# Antibody Fv replacements against a stress-response A/B barrel domain-containing protein

The target was a stress-response A/B barrel domain-containing protein.

Target sequence: MRIIGMSIAFSALLLQGCNQPASTSATNPANSFFGLPPEARIQRIVCFKFKANTTPAAIQQHMRGFAGLKDSISYILSYQAGPTVYGDLTDKPEYDVMHYCTYRNEAEIKLYSVHPVHQRFIKQNKEIWEKVLVINSQVRP

Starting Fv, numbered sequentially along each chain: VH: QVQLVQSGAEVKKPGASVKVSCKAFGYTLNNEVTHWVRQAPGQGLEWVGWIKLNNGNTNYAQKFQGRVTMTRDTSISTAYMELSRLRSDDTAVYYCARTLFFFDADIIWGQGTMVTVSS VL: DIQMTQSPSSVSASVGDRVTIACRASESILILLNWYQQRPGKAPQLLIYAAKYLHSGVPSRFSGSGSGTDFTLTINSLQPEDFATYYCQQRASKRYTFGGGTKLEIK

The two are predicted to dock like this:
Amino acid sequence: MRIIGMSIAFSALLLQGCNQPASTSATNPANSFFGLPPEARIQRIVCFKFKANTTPAAIQQHMRGFAGLKDSISYILSYQAGPTVYGDLTDKPEYDVMHYCTYRNEAEIKLYSVHPVHQRFIKQNKEIWEKVLVINSQVRP
Amino acid sequence: QVQLVQSGAEVKKPGASVKVSCKAFGYTLNNEVTHWVRQAPGQGLEWVGWIKLNNGNTNYAQKFQGRVTMTRDTSISTAYMELSRLRSDDTAVYYCARTLFFFDADIIWGQGTMVTVSS
Amino acid sequence: DIQMTQSPSSVSASVGDRVTIACRASESILILLNWYQQRPGKAPQLLIYAAKYLHSGVPSRFSGSGSGTDFTLTINSLQPEDFATYYCQQRASKRYTFGGGTKLEIK
């Protein structure tokens, strides 16, 4: 069970004081209960199925490359990823890995999409992809 | 090494329909998007629409709503554009182009298909 | 659909000149604008994406700038091979649009 960062969120809220103007409408304190950045309004998953002949080394390089996007592209507010698992399912997962990112809004996903670091990552890796799934959804309190 | 090859030139009468094909040779992904762009003689580029190859979803320029239909056959890596109720001002070269998702920097163009509409 | 107004419609210039082409969108498109070059009888070729990033293999004499509604393509030290028509294109909405084009003629 992930410990929700309520103590951090409560500390930030307590520091606002009575005479401080209201924060901009872009933040949501409830996000800390979900382990999300305050400004996150959009979440995105990207799943890859790699071609059958893809080496473990190529997959690891792909994972490092995708993780490196967060370091270069400020539109990515948070990032987690990992290999897929069976969990409660009996069939082998349809995809090999899942990446989870958050963004402030849809405009910033568009800016992320055209960023040259993102486009270079795609160009360098697309030949090992069998298929790709992308889902964007709203983050709701 | 990916190449897009379009079907040959067409001559049509007003009121007819035309269907142009765009076949990809070499490596392709089902996440690719095929765009259609036309250019009348001596005129500028005009975007017609796109189709996603993996699910067949489309989006058309407002000008072409109700007259254009885009389809695909993933088994032969081919996208199609059909334009109905042709008019003389539909005379143009019709280009297809391919991108992965909507990633612009890896765009590949077909050679163009001349469609002539005359009585 | 988002309207793209491009100016001038044509320009005549000499080798070595600096040429500037403007593009205006009817609403903000952020930086979601491409520039294409088209030589006679050929398909368009991508020059610049996201308003300012050079496509692979494009010479550094090309540059792009702008955001929101106003964008500029600049060609420094014009070369004979730059004789072509240039188009801006927005990709901010699902329904793309092109500018009307600028024909660059070399004196």
């Amino acid at each position: 069970m992930r410990i929700i960062g309520m103590s951090i969120a409560f500390s930030a809220l307590l520091l606002q004081g009575c005479n401080q103007p209201a924060s901009t409408s872009a933040t949501n304190p409830a996000n800390s209960f979900f382990g999300l950045p305050p400004e996150a309004r959009i979440q995105r998953i990207v799943c890859f199925k790699f071609k059958a002949n893809t080496t473990p080394a190529a997959i690891q390089q792909h994972m490092r490359g995708f993780a490196g996007l967060k370091d270069s592209i400020s539109y990515i507010l948070s990032y987690q990823a990992g290999p897929t698992v069976y969990g409660d399912l009996t069939d082998k997962p349809e995809y090999d890995v899942m990446h989870y990112c958050t963004y402030r809004n849809e405009a910033e996903i568009k800016l992320y999409s055209v960023h040259p670091v993102h486009q270079r990552f795609i160009k360098q890796n697309k030949e090992i992809w069998e298929k790709v799934l992308v889902i964007n959804s709203q983050v709701r309190p | 090494q990916v190449q897009l090859v379009q079907s040959g030139a067409e001559v049509k009468k007003p009121g007819a329909s035309v269907k142009v094909s765009c076949k990809a040779f070499g490596y392709t992904l089902n996440n690719e998007v095929t765009h259609w762009v036309r250019q009348a003689p001596g005129q500028g580029l005009e975007w017609v629409g796109w189709i996603k190859l993996n699910n067949g979803n489309t989006n058309y320029a407002q000008k072409f709503q109700g007259r254009v239909t885009m389809t695909r056959d993933t088994s032969i890596s081919t996208a199609y554009m059909e334009l109905s109720r042709l008019r003389s001002d539909d005379t143009a070269v019709y280009y297809c182009a391919r991108t992965l998702f909507f990633f612009d920097a890896d765009i590949i163009w077909g050679q163009g298909t001349m469609v002539t509409v005359s009585s | 659909d988002i309207q793209m107004t491009q100016s001038p419609s044509s320009v005549s210039a000499s080798v070595g000149d600096r040429v500037t082409i403007a593009c205006r969108a009817s609403e903000s498109i952020l930086i979601l604008l491409n520039w294409y070059q088209q030589r006679p009888g050929k398909a368009p070729q991508l020059l610049i994406y996201a308003a300012k990033y050079l496509h692979s293999g494009v010479p550094s004499r090309f540059s792009g700038s702008g955001s929101g509604t106003d964008f500029t393509l600049t060609i420094n030290s014009l070369q004979p091979e730059d004789f072509a028509t240039y188009y801006c294109q927005q990709r901010a909405s699902k329904r793309y649009t092109f500018g009307g084009g600028t024909k660059l003629e070399i004196k």

All structures were predicted, and all binding outcomes were computed from their interfaces rather than measured.

## Step 1

The variant carried arginine in place of heavy-chain Tyr27, tyrosine in place of heavy-chain Asn31 and leucine in place of light-chain Ser56. The original residues contacted target Lys51 and Trp129, hydrogen-bonded to the target Val132 backbone, and grazed target Lys123, respectively. Against the starting design, the initial template, predicted binding was judged about equivalent, and the template was kept.

Arg27 formed a salt bridge with target Glu127 but lay near the like-charged Lys51. The backbone hydrogen bonds and some packing on target Trp129 and Val134 disappeared, perhaps cancelling any gain.

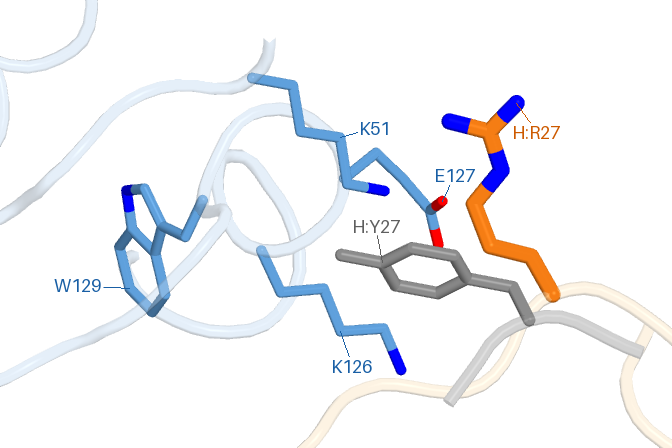
Arginine (orange) in place of heavy-chain Tyr27 (gray), with target Lys51, Lys126, Glu127 and Trp129 (blue). Here and below, any dashes link polar atoms that lie close in one sampled model; only those that persist from model to model count as bonds in the text.

## Step 2

Leucine and aspartate stood in place of heavy-chain Tyr27 and Asn31, and glutamine and tryptophan in place of light-chain Leu32 and Tyr49. Leu32 had rested against target Lys110, Leu111 and Val114, and Tyr49 against target Pro116 and Gln119. The predicted outcome was a far looser binder than the template.

No reliable pose emerged, so contacts could not explain the loss.

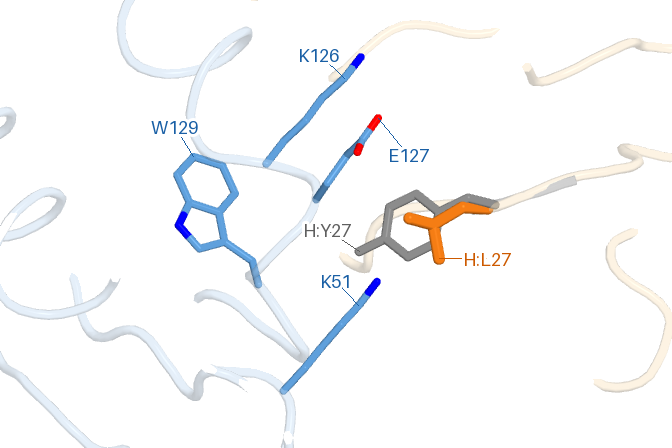
Leucine in place of heavy-chain Tyr27, overlaid on the earlier pose, with target Lys51 and Trp129.

## Step 3

Asparagine was put in place of heavy-chain Asp106, which formed a salt bridge with target Lys126. This amounted to a downgrade in predicted binding.

The variant could not be placed with confidence. Asparagine is similar in size but neutral, suggesting that the charge mattered.

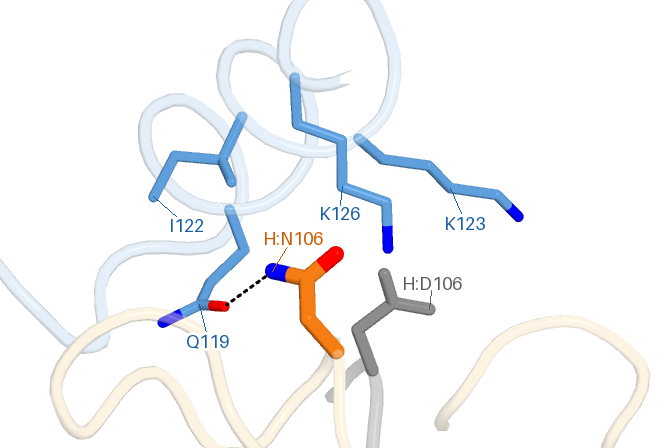
Asparagine in place of heavy-chain Asp106, with target Lys123 and Lys126.

## Step 4

Leucine went in place of heavy-chain Thr99, a CDR-H3 residue without consistent target contact. Binding was expected to increase, and the variant became the template.

Leu99 also stayed off the target, but heavy-chain Asn30 gained packing against target Lys131 while heavy-chain Leu100 left target Trp129. The benefit was probably indirect, through loop shape.

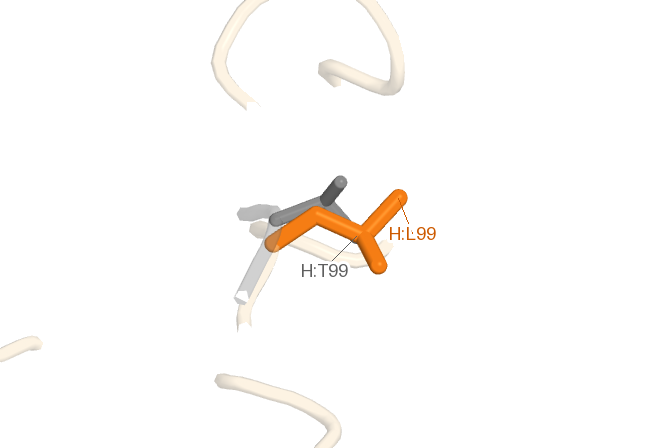
Leucine in place of heavy-chain Thr99, with no target residue close enough to draw.

## Step 5

Glycine was put in place of heavy-chain Phe103, which lay against target Gln119 and Ile122. Compared with the template, modelled binding was judged better, and the replacement was carried forward.

Gly103 hydrogen-bonded to target Gln119 through its backbone. Glycine's small size and flexibility may have let the main chain approach the helix.

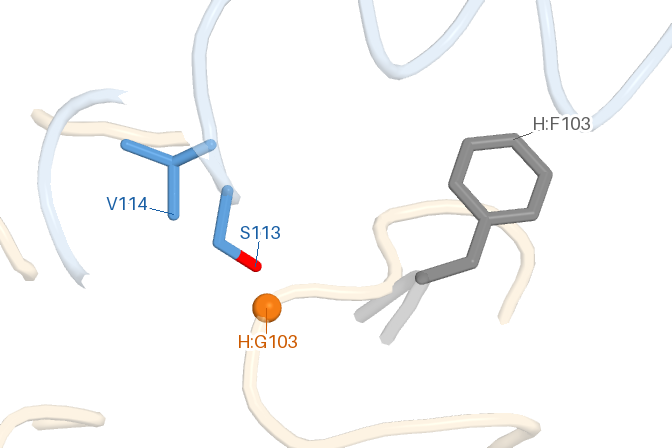
Glycine in place of heavy-chain Phe103, the old binder overlaid on the new pose, with target Ser113 and Val114.

## Step 6

Tyrosine stood in place of light-chain Leu30, which contacted target Ala107 and Leu111. The prediction was a much looser binder.

Tyr30 retained only the Ala107 contact. Its long, rigid ring probably fitted this hydrophobic helix surface less well than leucine.

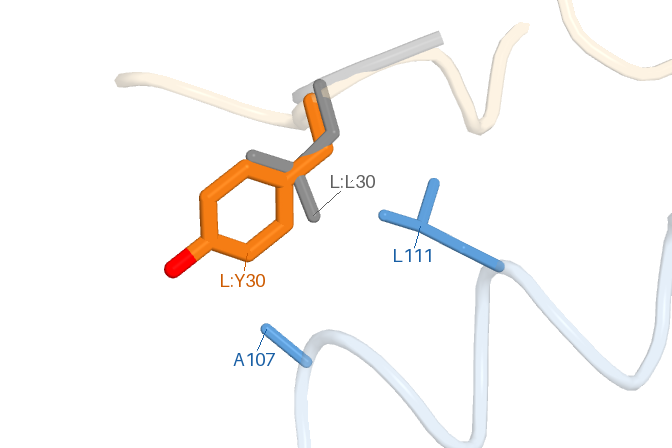
Tyrosine in place of light-chain Leu30, with target Ala107 and Leu111.

## Step 7

Aspartate, phenylalanine and glycine went in place of heavy-chain Asn30, Gly103 and Ala105. Asn30 had contacted target Lys131 and the Val132 backbone, while the other two bonded through their backbones to target Gln119. The combination represented a downgrade in computed binding.

Phe103 packed against target Gln119, Ile122 and Lys123, but Asp30 and Gly105 only skimmed the target. The added packing apparently did not repay the lost hydrogen bonds.

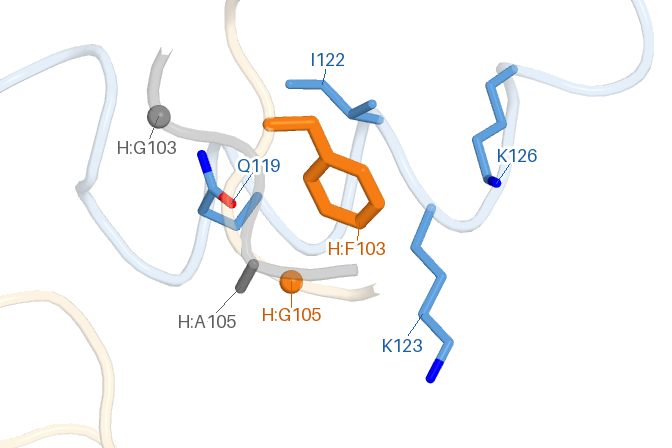
Phenylalanine and glycine in place of heavy-chain Gly103 and Ala105, the old binder overlaid on the new pose, with target Gln119, Ile122 and Lys123.

## Step 8

Alanine, tyrosine, serine and glutamine stood in place of heavy-chain Leu29, Asn30, Gly103 and Ala105. The first two had engaged target Trp129 through Val132, and the others target Gln119. Binding was expected to decrease relative to the template.

Ala29 lost contact, and Tyr30 kept only target Lys131. Ser103 and Gln105 merely brushed target Gln119, although heavy-chain Asp104 gained a backbone bond to it. Losses in either loop could have been responsible.

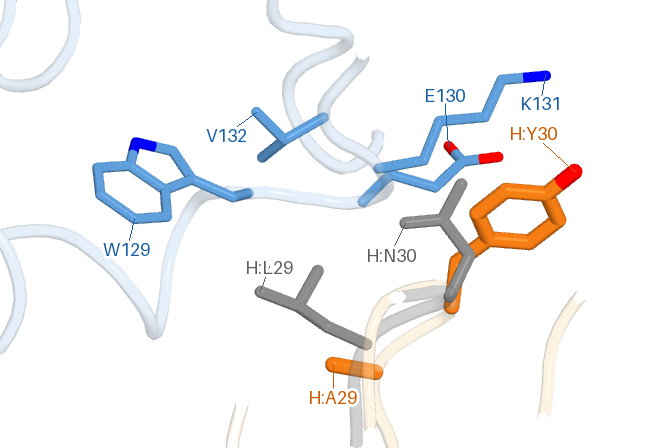
Alanine and tyrosine in place of heavy-chain Leu29 and Asn30, with target Trp129 through Val132.

## Step 9

Glutamate and serine went in place of heavy-chain Phe101 and Ala105, and asparagine in place of both light-chain Ala92 and Tyr96. Phe101 had grazed target Ile122, and Tyr96 lacked stable contact. The Ala105 and Ala92 backbones bonded to target Gln119 and Lys110, respectively. Predicted binding was judged better, making this the template.

Ser105 and Asn92 kept those backbone bonds and added side-chain hydrogen bonds to the same partners, while heavy-chain Gly103 gained a backbone bond to target Ser113. Glu101 and Asn96 made no lasting contact. The added bonds plausibly helped, though no replacement was tested alone.

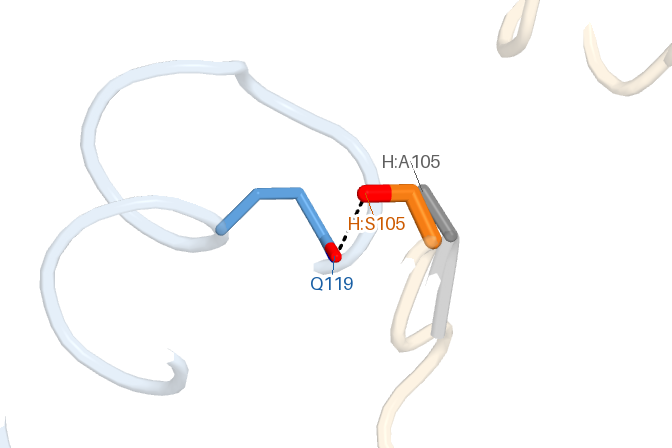
Serine in place of heavy-chain Ala105, with target Gln119.

## Step 10

Tryptophan was put in place of light-chain Leu32, which sat against target Lys110 and Val114. The computed outcome was far looser binding.

Trp32 kept both partners. Despite new packing elsewhere, light-chain Asn92 lost its bonds to target Lys110, and light-chain Leu30 left target Ala107. The bulky indole probably displaced its neighbours.

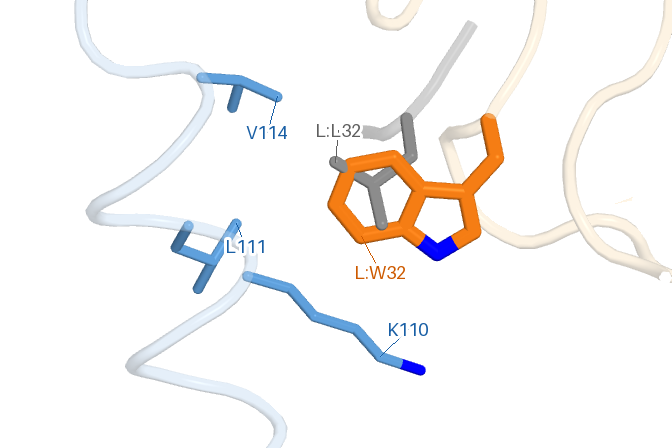
Tryptophan in place of light-chain Leu32, with target Lys110, Leu111 and Val114.

## Step 11

Alanine, isoleucine and glutamate stood in place of heavy-chain Tyr27, Leu100 and Asp106, with lysine in place of light-chain Ser56. Tyr27 had contacted target Lys126 and Glu127, Asp106 had paired with that lysine, and the others made only glancing contact. The set was a predicted downgrade to binding.

Ile100 packed against target Ile122, Lys126 and Trp129, but Ala27 lost contact and Glu106 traded the salt bridge for packing on target Lys123. Lys56 brought like charge near Lys123. Poorer complementarity to these target lysines was a plausible cause.

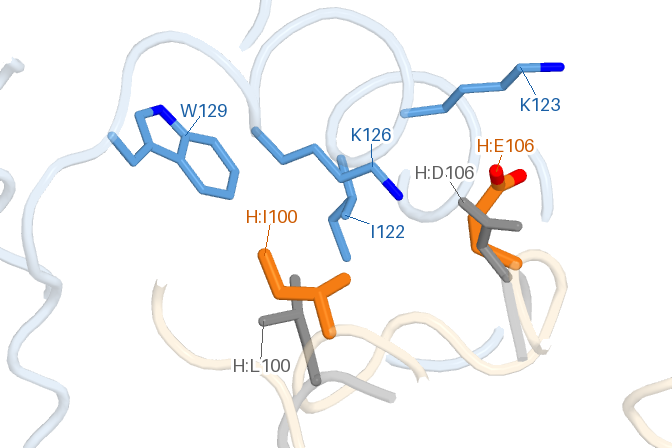
Isoleucine and glutamate in place of heavy-chain Leu100 and Asp106, with target Ile122, Lys123, Lys126 and Trp129.

## Step 12

Arginine went in place of light-chain Lys52, which had no persistent target contact. Binding was expected to stay about level, and the template was retained.

Arg52 likewise made none, consistent with a charge-conserving replacement outside the interface.

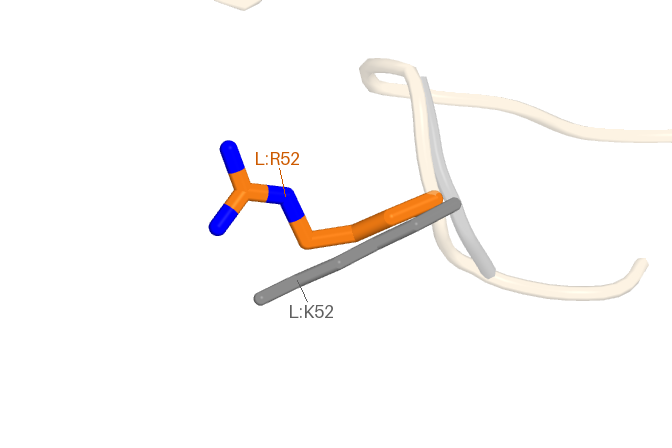
Arginine in place of light-chain Lys52, with no target residue near enough to show.

## Step 13

Tyrosine stood in place of light-chain Ile31, which rested on target Leu111. Against the template, modelled binding was judged worse.

Tyr31 kept that packing and added a hydrogen bond to target Tyr75, so the contacts did not explain the decline.

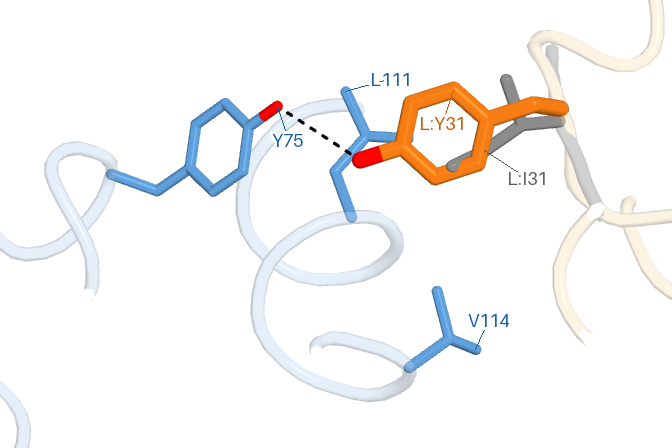
Tyrosine in place of light-chain Ile31, with target Tyr75, Leu111 and Val114.

## Step 14

Asparagine and glycine went in place of heavy-chain Leu29 and Phe102, and glutamate in place of light-chain His55. Leu29 had packed against target Trp129 and Phe102 against target Val132 and Val134, whereas His55 lacked steady contact. The prediction was a looser binder.

Asn29 bonded to the backbone of target Lys126 and Trp129, and the Gly102 backbone to target Ser113 and Gln119, which heavy-chain Gly103 released. Glu55 remained unengaged. The polar contacts apparently did not make up for lost hydrophobic packing.

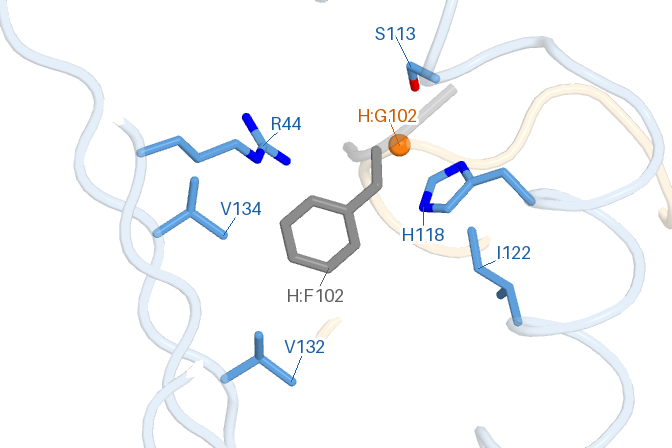
Glycine in place of heavy-chain Phe102, with target Ser113, Val132 and Val134.

## Step 15

Aspartate was put in place of heavy-chain Asn30, which lay against target Lys131. This counted as roughly neutral for predicted binding, leaving the template unchanged.

Asp30 kept the contact without forming a salt bridge. Heavy-chain Phe102 shifted from target Ser113 and Val134 toward His118 and Ile122, and the changes in CDR-H3 may have balanced out.

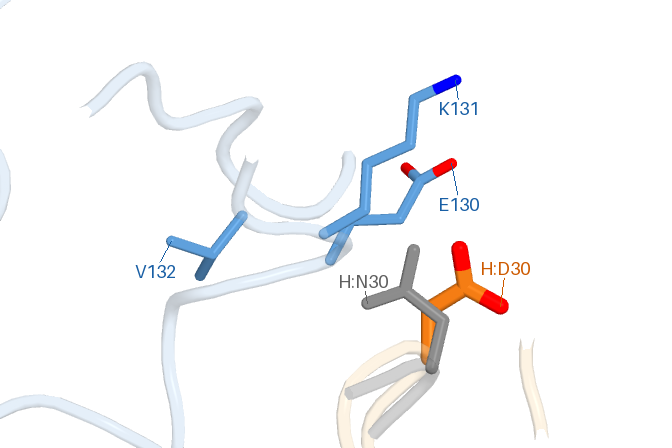
Aspartate in place of heavy-chain Asn30, with target Glu130, Lys131 and Val132.

## Step 16

Glutamine, glycine and proline stood in place of heavy-chain Leu99, Phe102 and Asp104, with tryptophan in place of light-chain Asn96. Phe102 had covered target Val132 and Val134, Asp104 had formed a salt bridge with target Lys126, and the others lacked stable contact. Binding was expected to decrease sharply.

Gly102 kept only its backbone bond to target Ser113, Pro104 grazed target Gln119, and Gln99 and Trp96 stayed unengaged. Heavy-chain Asn31 also lost its bond to target Val132. A weakened hold on that strand and an altered loop shape may both have contributed.

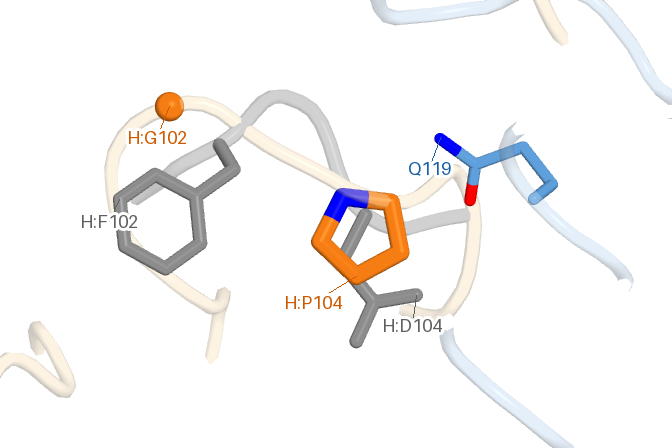
Glycine and proline in place of heavy-chain Phe102 and Asp104, the old binder overlaid on the new pose, with target Gln119.

## Step 17

Phenylalanine and valine went in place of heavy-chain Leu100 and Asp104, and phenylalanine in place of light-chain Arg91. Leu100 had skimmed target Ile122 and Lys126, Asp104 had paired with that lysine, and Arg91 had no consistent contact. Predicted binding was judged better, and the variant became the template.

Phe100 packed against target Ile122, Trp129 and Val132, and Phe91 against target Val114. Val104 lay against target Gln119 and bonded to it through its backbone. Fuller hydrophobic coverage, with new backbone bonds to target Lys51, Lys123 and Glu130, probably outweighed losing the salt bridge and the bonds to target Ser113. Individual contributions were not separated.

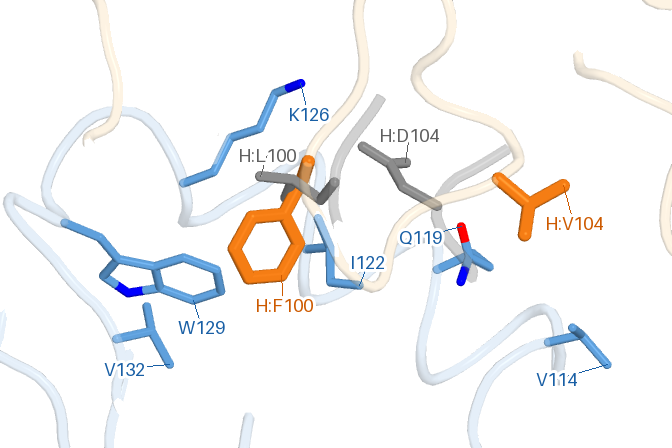
Phenylalanine and valine in place of heavy-chain Leu100 and Asp104, with target Gln119, Ile122, Trp129 and Val132.

## Final design and target preferences

The best design combined the replacements from steps 4, 5, 9 and 17. Its interface was confidently modelled, and it was predicted to bind far better than the start.

Final Fv: VH: QVQLVQSGAEVKKPGASVKVSCKAFGYTLNNEVTHWVRQAPGQGLEWVGWIKLNNGNTNYAQKFQGRVTMTRDTSISTAYMELSRLRSDDTAVYYCARLFEFGVSDIIWGQGTMVTVSS VL: DIQMTQSPSSVSASVGDRVTIACRASESILILLNWYQQRPGKAPQLLIYAAKYLHSGVPSRFSGSGSGTDFTLTINSLQPEDFATYYCQQFNSKRNTFGGGTKLEIK

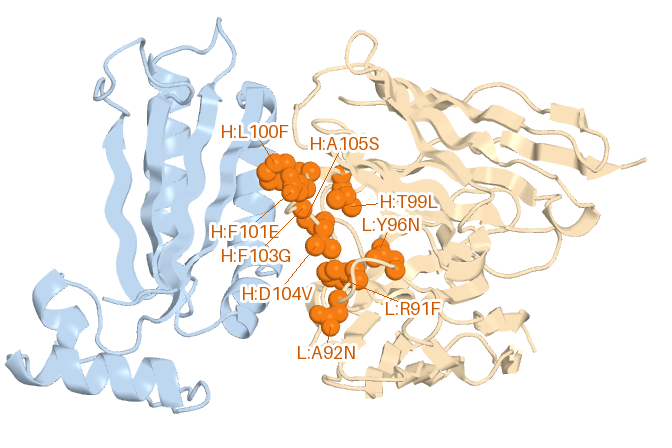
The final complex, with the target pale blue, the binder pale orange and side chains differing from the start as orange spheres.

The predictions favored aliphatic side chains at light-chain positions 30 to 32 against the target helix from Ala107 to Val114, alongside light-chain Phe91 and a hydrogen-bonding Asn92. Aromatic heavy-chain residues 100 and 102 suited the hydrophobic surface of target Ile122, Trp129, Val132 and Val134, while heavy-chain Tyr27, Leu29 and Asn31 held the target stretch from Lys126 to Val132. Small heavy-chain residues, glycine at 103 and serine at 105, accompanied backbone bonding of CDR-H3 to target Gln119, and heavy-chain Asp106 supplied the charge for target Lys126. Several of these preferences rested only on combined replacements.

The predictions disfavored large aromatics at light-chain positions 30 to 32, neutralizing heavy-chain Asp106, and combinations that stripped the ring from heavy-chain Phe102 or enlarged heavy-chain Gly103.